The target is the hydrogenase maturation factor HypA from Synergistales.

Target sequence: MHEMSLVESVIESLLELKGQHGWKRIEKVTLHVGAMRQVIPDVMMFAYEVATEGTPLEGSRMEIKQIPMGFQCKGCLKEWGEDQMDFICPFCGSYEVNVLSGMELDIESVEVEEDHGESI

Starting minibinder sequence: SALIEYIFDLALYISEQALLGLRRRGKLTERTRQRVIEKNLRFGAQNFGDPRAYEDFRRKVLAISAAVQ

The two are predicted to dock like this:
């Protein structure tokens, strides 16, 4: 299942970051998720909530910022995005296009609680 | 609608996988089971406007939870 697989990948990354930085808790993770990933944000956030049960990430929240599709024509170099479903340049008709955005799956930010008790 | 039904099927699948994951890690207790149920029911309440659809979803959530030992 697509959303669960993505969530498991994110959880693995967060646990690694938490261990590397020695954070006490992760309160919130904010993701950039490209529109071409075809994720239902509410389902992905629900999957995160239940998949973190019984882990060090339990109780943390996920927020998702969807990143729209962006394209550039290789021929005429014009850029477009929005709701275009075809990979055809609307300006010159070329089929040779670059994908500029829409495939993101990355951590934008992590809100954490640092372990202040360790300095005592 | 077909989208709503798809979302419900995903939520049920996700909750079953979460319970199985807890079991594999030796962490499926009555407390963790109840937390998964609660989260699933909250998700359902946020996404259902029809009380009959919500009650059907609730029944399925409880059935899945009971089936995972």
């Amino acid at each position: 299942m697509h959303e669960m697989s993505l969530v498991e990948s994110v959880i693995e990354s967060l646990l690694e970051l938490k261990g590397q930085h020695g954070w006490k808790r992760i309160e919130k993770v904010t993701l950039h998720v490209g529109a071409m990933r075809q994720v239902i944000p509410d389902v992905m956030m629900f999957a995160y909530e239940v998949a973190t049960e019984g882990t060090p990430l339990e109780g943390s929240r996920m927020e998702i910022k969807q990143i729209p599709m962006g394209f550039q024509c290789k021929g005429c170099l014009k850029e477009w995005g929005e709701d275009q479903m075809d990979f055809i340049c609307p300006f010159c008709g070329s089929y040779e296009v670059n994908v500029l955005s829409g495939m993101e799956l990355d951590i934008e930010s992590v809100e954490v609680e640092e372990d202040h008790g360790e300095s005592i | 609608s077909a989208l709503i039904e798809y979302i419900f099927d995903l939520a049920l699948y996700i909750s079953e996988q979460a319970l199985l994951g807890l079991r594999r890690r030796g962490k499926l207790t009555e407390r963790t089971r109840q937390r998964v149920i609660e989260k699933n029911l909250r998700f359902g309440a946020q996404n259902f406007g029809d009380p009959r659809a919500y009650e059907d979803f609730r029944r399925k959530v409880l059935a899945i939870s009971a089936a995972v030992q």

All structures here are generated by a model, and every effect on binding is predicted from them rather than measured.

## Mutant 1: R42K

Q: Arg42, in the binder's second helix, makes only glancing contact with the target's Glu49. What does R42K do?

A: Predicted binding is essentially unchanged, so the starting design remains the current lead. Lys42 has no lasting contact with the target, and the arginine's light touch was probably worth little.

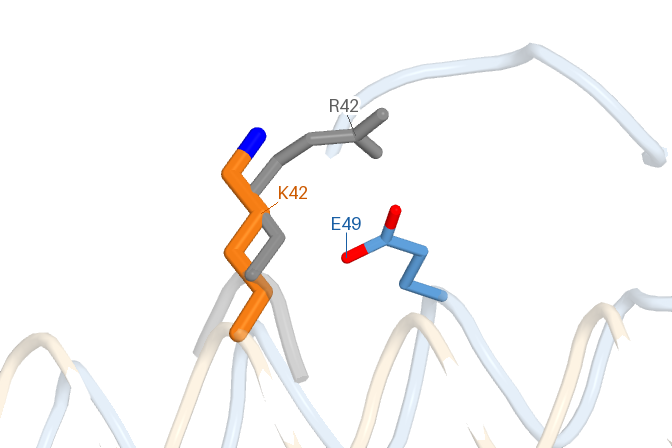
R42K beside target Glu49, with the old side chain in gray, the new one in orange and the target in blue. Each close-up shows one of several predicted models, with close polar atoms joined by dashes; the text follows the consensus of the predictions, so the two can differ.

## Mutant 2: T32N

Q: Thr32, also in the binder's second helix, just brushes target Glu53. How does T32N, a swap between small polar residues, fare?

A: The calculation has no real preference, and the edit is not kept. Asn32 grazes target Glu53 and Gly54, while the binder's loop residue Lys27 stops resting against Gly54. Neither shift seems to matter much.

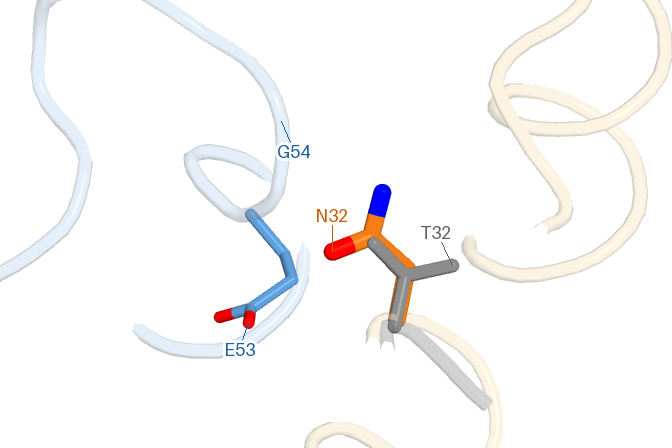
T32N with target Glu53 and Gly54.

## Mutant 3: Y13E

Q: Tyr13, in the binder's first helix, lies against target Met1. What happens when Y13E replaces the ring with an acidic side chain?

A: Predicted affinity increases, and this mutant becomes the current lead. Glu13 only skims Met1. Elsewhere, binder Thr32 settles against target Glu53, and binder Lys27 loses its packing with target Gly54. These contacts do not readily explain the gain, though a negative charge may suit the nearby amino terminus of the target.

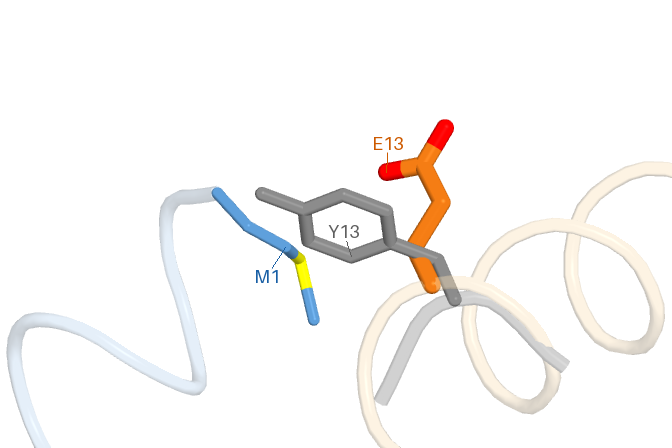
Y13E with target Met1.

## Mutant 4: L10A

Q: Leu10, in the binder's first helix, presses against target Met1 and Val43. What follows when L10A trims it to a methyl group?

A: The edit is favored by the calculation and joins Y13E in the current lead. Ala10 touches the same residues only lightly, but binder Leu3 now meets target Ile40, binder Tyr6 hydrogen-bonds to target Glu3, and binder Lys27 rests on target Gly54 again. A smaller side chain may let the helix seat itself better.

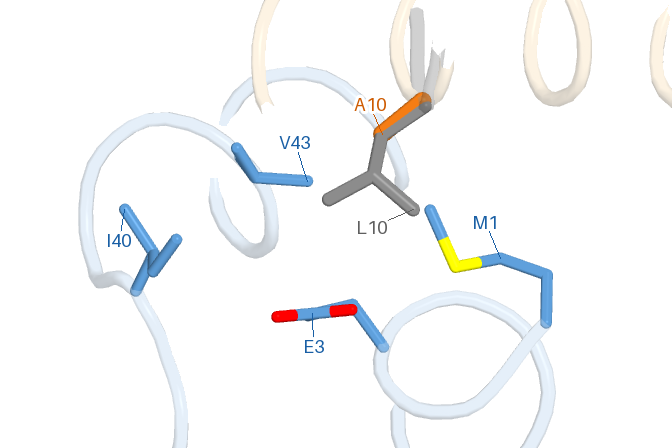
L10A with target Met1, Glu3, Ile40 and Val43.

## Mutant 5: L3A

Q: Leu3, near the start of the binder's first helix, now leans on target Ile40. What does the same trimming do here, in L3A?

A: Predicted affinity holds about level, and the current lead keeps Leu3. Ala3 makes no stable contact, and packing also lapses between binder Ile14 and target Met4, and between binder Lys27 and target Gly54. Leu3 looks dispensable, perhaps because other binder residues also cover Ile40.

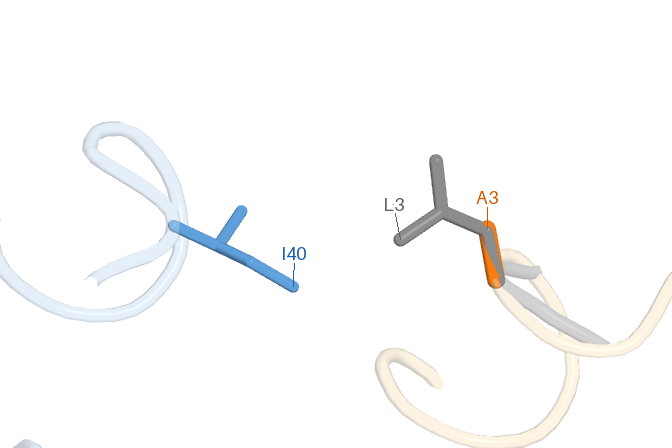
L3A with target Ile40.

## Mutant 6: R35K

Q: Arg35, in the binder's second helix, lies along target Glu53 and forms salt bridges with it and with target Glu58. How does R35K compare?

A: By the model, the mutant is about as likely to bind, so Arg35 stays. Lys35 still lies along Glu53 but pairs its charge only with Glu58. Either long, positive side chain appears adequate for this acidic patch.

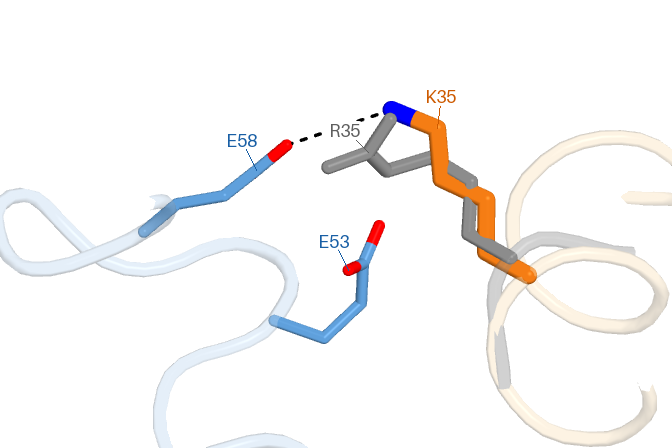
R35K with target Glu53 and Glu58.

## Mutant 7: L22R

Q: Leu22, in the binder's first helix, sits against target Glu53. What comes of placing a positive charge there with L22R?

A: Predicted affinity decreases sharply, and the edit is dropped. Arg22 hydrogen-bonds to the backbone of target Val50 and Glu53, and binder Ile14 and Lys39 gain packing on those residues. However, binder Ala18 leaves Val50, binder Arg25 loses its hydrogen bond to the Glu53 backbone, and binder Lys27 stops resting on target Gly54. The long, charged side chain probably disturbs a fit that leucine allows.

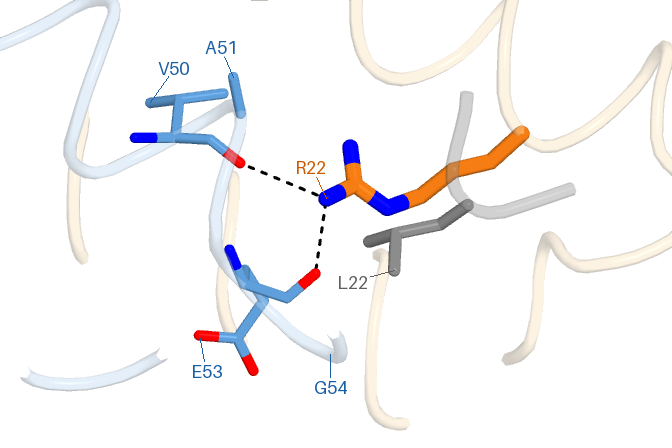
L22R with target Val50, Ala51, Glu53 and Gly54.

## Mutant 8: R31Y and K39R

Q: In the current lead's second helix, Arg31 has no persistent target contact. Binder Lys39 lies across target Glu49 and Val50, hydrogen-bonds to the Glu49 backbone and forms a salt bridge with target Glu53. What do R31Y and K39R do together?

A: The pair is strongly disfavored by the calculation, and neither edit is kept. Tyr31 does not engage the target. Arg39 retains the packing, but loses the backbone hydrogen bond and moves its salt bridge to Glu49. Arginine's broader tip may fit poorly, or the charge at position 31 may matter at a distance; the two effects cannot be separated.

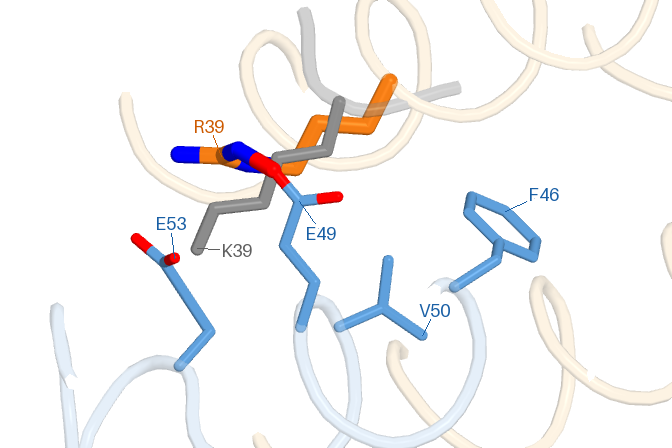
K39R with target Phe46, Glu49, Val50 and Glu53.

## Mutant 9: I7M and N40A

Q: Ile7, in the binder's first helix, contacts target Ile40 and Val43, while Asn40, in its second, rests on target Phe46. What is the effect of I7M with N40A?

A: Predicted binding is improved, and both edits enter the current lead. Met7 and Ala40 keep the same partners, while binder Thr32 regains target Glu53 and binder Lys27 loses its packing with target Gly54. Flexible methionine may adapt better to its nonpolar patch, and alanine may suit an aromatic neighbor better than a polar amide does. Neither edit can be credited alone.

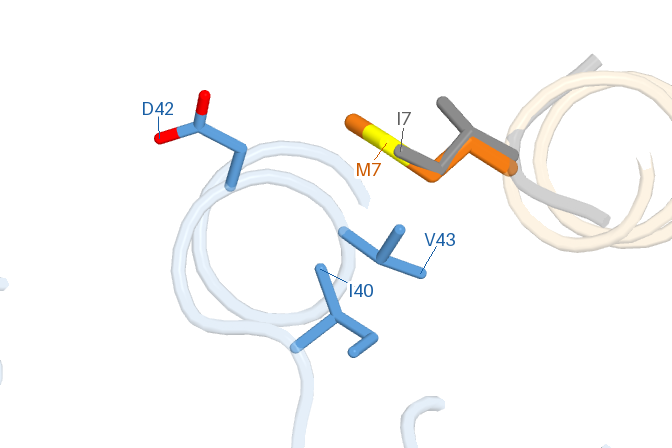
I7M with target Ile40, Asp42 and Val43.

## Mutant 10: Q17K

Q: Gln17, in the binder's first helix, lies against target Met4. How does the model respond to Q17K?

A: Predicted affinity hardly moves, and Gln17 is retained. Lys17 also lies against Met4, suggesting that this contact relies on the carbon chain more than on the group at its tip.

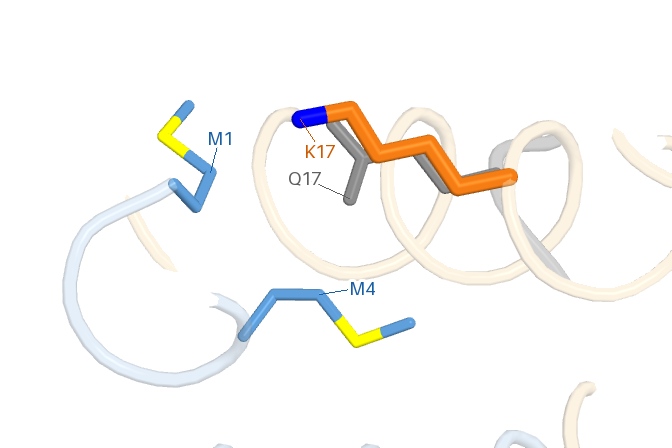
Q17K with target Met1 and Met4.

## Mutant 11: L3M and K39G

Q: Binder Leu3 contacts target Ile40, and binder Lys39 engages target Glu49, Val50 and Glu53. What happens with L3M plus K39G, which removes the lysine side chain entirely?

A: Predicted binding is about unchanged, and the current lead stands. Met3 only grazes Ile40, and Gly39 just brushes target Phe46 and Glu49. Binder Val36 gains contact with Val50, while binder Gln17 and Thr32 lose their packing. Unless the edits offset each other, Lys39 seems to contribute less than its contacts suggest, so losing its bonds is unlikely to explain mutant 8 alone.

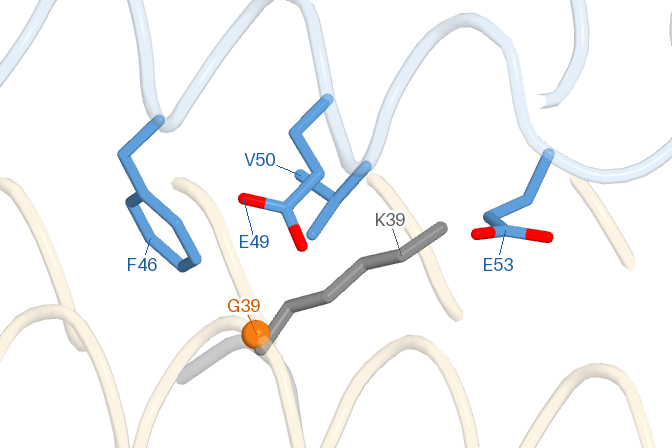
K39G with target Phe46, Glu49, Val50 and Glu53.

## Mutant 12: N47Y

Q: Asn47, in the binder's second helix, scarcely reaches target Asp42. What does the longer side chain of N47Y bring?

A: The calculation rates the two about equally, so Asn47 stays. Tyr47 rests against Asp42 and hydrogen-bonds to it, and binder Val36 meets target Glu53, but binder Met7 loses target Ile40. The gains and the loss may cancel.

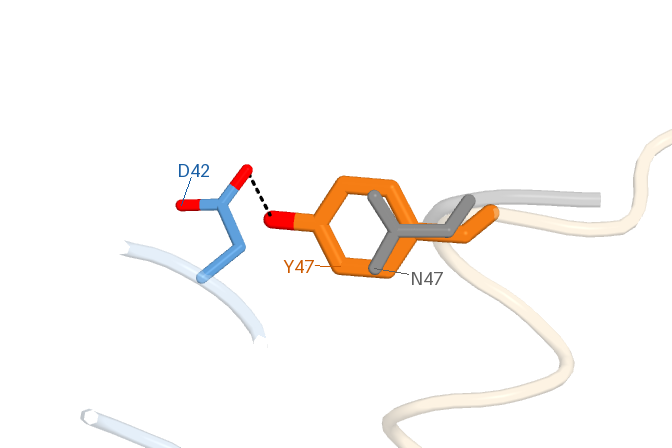
N47Y with target Asp42.

## Mutant 13: F43H

Q: Phe43, in the binder's second helix, nestles among target Asp42, Val43 and Phe46. How does F43H, with its smaller, more polar ring, fare?

A: The mutant is far less likely to bind, by the model, and is set aside. The binder shifts on the target, and His43 contacts target Ile40 instead. The nonpolar phenyl ring probably anchors the binder in a way that histidine cannot.

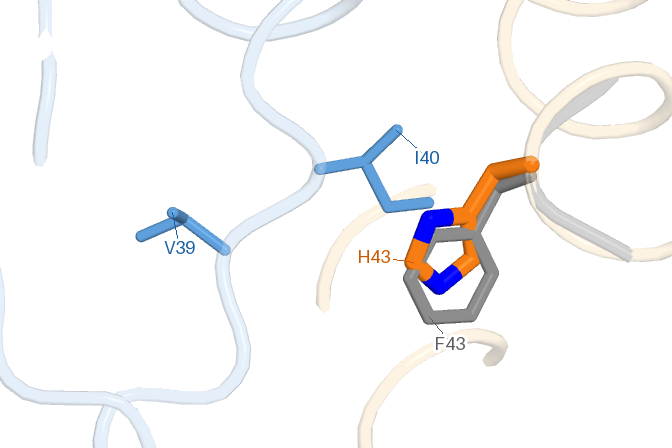
F43H with target Val39 and Ile40, the old binder superimposed on the new pose.

## Mutant 14: A40Y

Q: Binder Ala40 sits against target Phe46. What results when A40Y offers that ring an aromatic partner?

A: Predicted binding is reduced, and the current lead keeps Ala40. Tyr40 still contacts Phe46, and binder Lys27 regains target Gly54, but binder Leu3 leaves target Ile40, and binder Tyr6 loses both its hydrogen bond and its packing with target Glu3. The added bulk may lever the start of the first helix away.

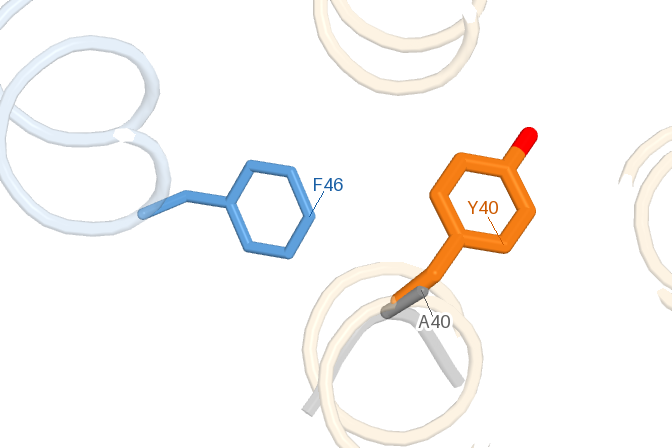
A40Y with target Phe46.

## Mutant 15: R42N

Q: In the current lead, Arg42 forms a salt bridge with target Glu49. What does the shorter, uncharged side chain of R42N do?

A: There is little change in predicted affinity, and the edit is not carried forward. Asn42, like lysine earlier, makes no lasting contact. The salt bridge seems to add little, as is common when water competes for the charges.

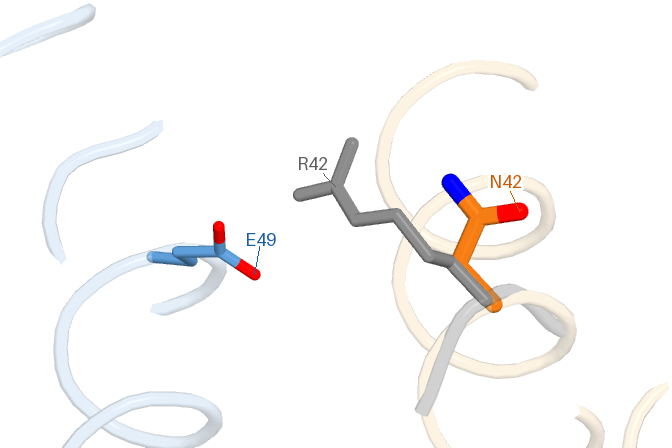
R42N with target Glu49.

## Mutant 16: Q17I and R25E

Q: In the binder's first helix, Gln17 touches target Met4, and Arg25 hydrogen-bonds to the backbone of target Glu53. How does Q17I fare alongside the charge reversal R25E?

A: The pair is neither favored nor disfavored by the calculation, and is not adopted. Ile17 keeps the Met4 contact, while Glu25 holds on to nothing in the target. Binder Lys27 gains a hydrogen bond to the backbone of target Gly54, which may compensate.

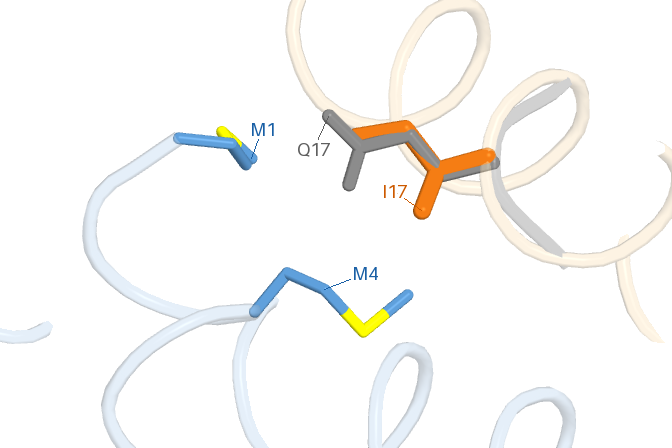
Q17I with target Met1 and Met4.

## Mutant 17: M7Y

Q: Binder Met7 covers target Ile40 and Val43. What happens when M7Y puts a ring there?

A: Predicted binding stays about the same, and Met7 remains. Tyr7 keeps both partners and adds packing and a hydrogen bond with target Asp42. Binder Tyr6 and Val36 gain contact with target Val43 and Glu53, respectively, while binder Leu3 loses Ile40. The site apparently has room for a ring but no particular need of one.

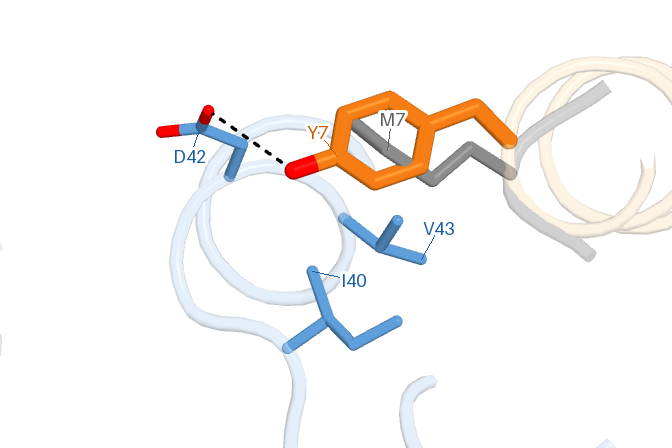
M7Y with target Ile40, Asp42 and Val43.

## Mutant 18: T32W and R35Y

Q: Binder Thr32 and Arg35 both lie against target Glu53, and Arg35 forms salt bridges with target Glu53 and Glu58. What do the aromatic edits T32W and R35Y do?

A: Predicted affinity decreases greatly, and both are discarded. The rings still contact Glu53, but the salt bridges from position 35 are gone. Binder Gln17 and Leu22 lose their packing, and binder Lys39 trades its hydrogen bond to target Glu49 for contact with target Phe46. Lost charge pairing and crowding are both plausible causes, and neither edit is tested alone.

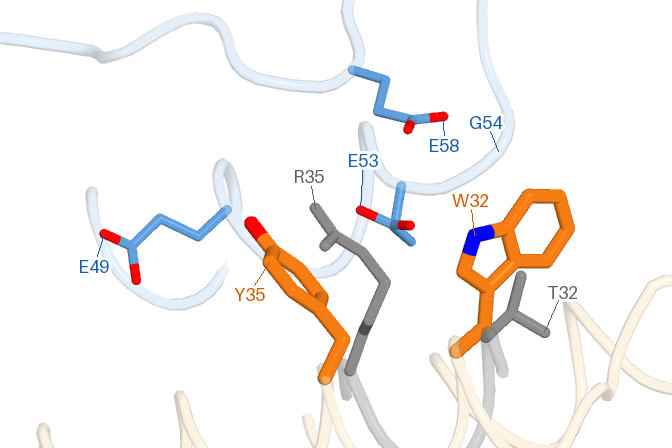
T32W and R35Y with target Glu49, Glu53, Gly54 and Glu58.

## The best design and what the predictions favor

The best design is mutant 9, which carries I7M, L10A, Y13E and N40A. Its predicted binding is greatly improved over the start, and its interface is modelled with confidence.

Final sequence: SALIEYMFDAALEISEQALLGLRRRGKLTERTRQRVIEKALRFGAQNFGDPRAYEDFRRKVLAISAAVQ

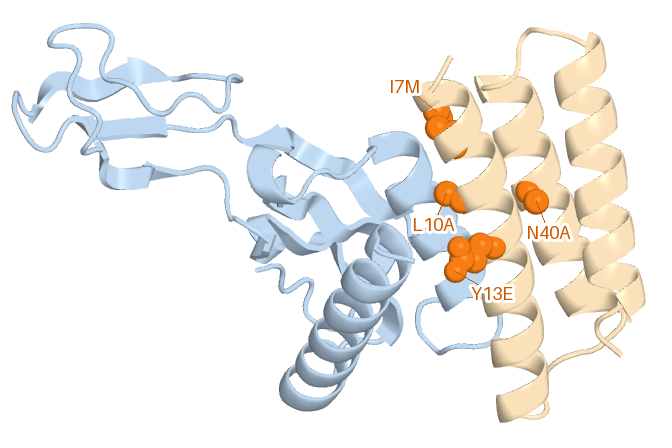
The final complex, with the target in pale blue, the binder in pale orange and the side chains that differ from the start as orange spheres.

The predictions favor a nonpolar binder face over target Ile40, Val43, Phe46 and Val50. Binder Phe43 appears central, and Ala11, Ile14 and Ala18 also line this face, although they are untested. Binder position 7 takes methionine or tyrosine about equally. Small side chains are preferred at binder positions 10 and 40, where alanine outranks leucine and tyrosine, respectively, and glutamate is favored over tyrosine at position 13, beside target Met1.

Around target Glu53 and Glu58, the predictions favor keeping binder Leu22 and, probably, a positive side chain at position 35, either arginine or lysine. Binder positions 3, 17, 42 and 47 tolerate change, and extra contacts alone do not ensure a predicted gain.

The calculation disfavors histidine at binder position 43, arginine at 22 and tyrosine at 40, as well as the pairs R31Y with K39R and T32W with R35Y.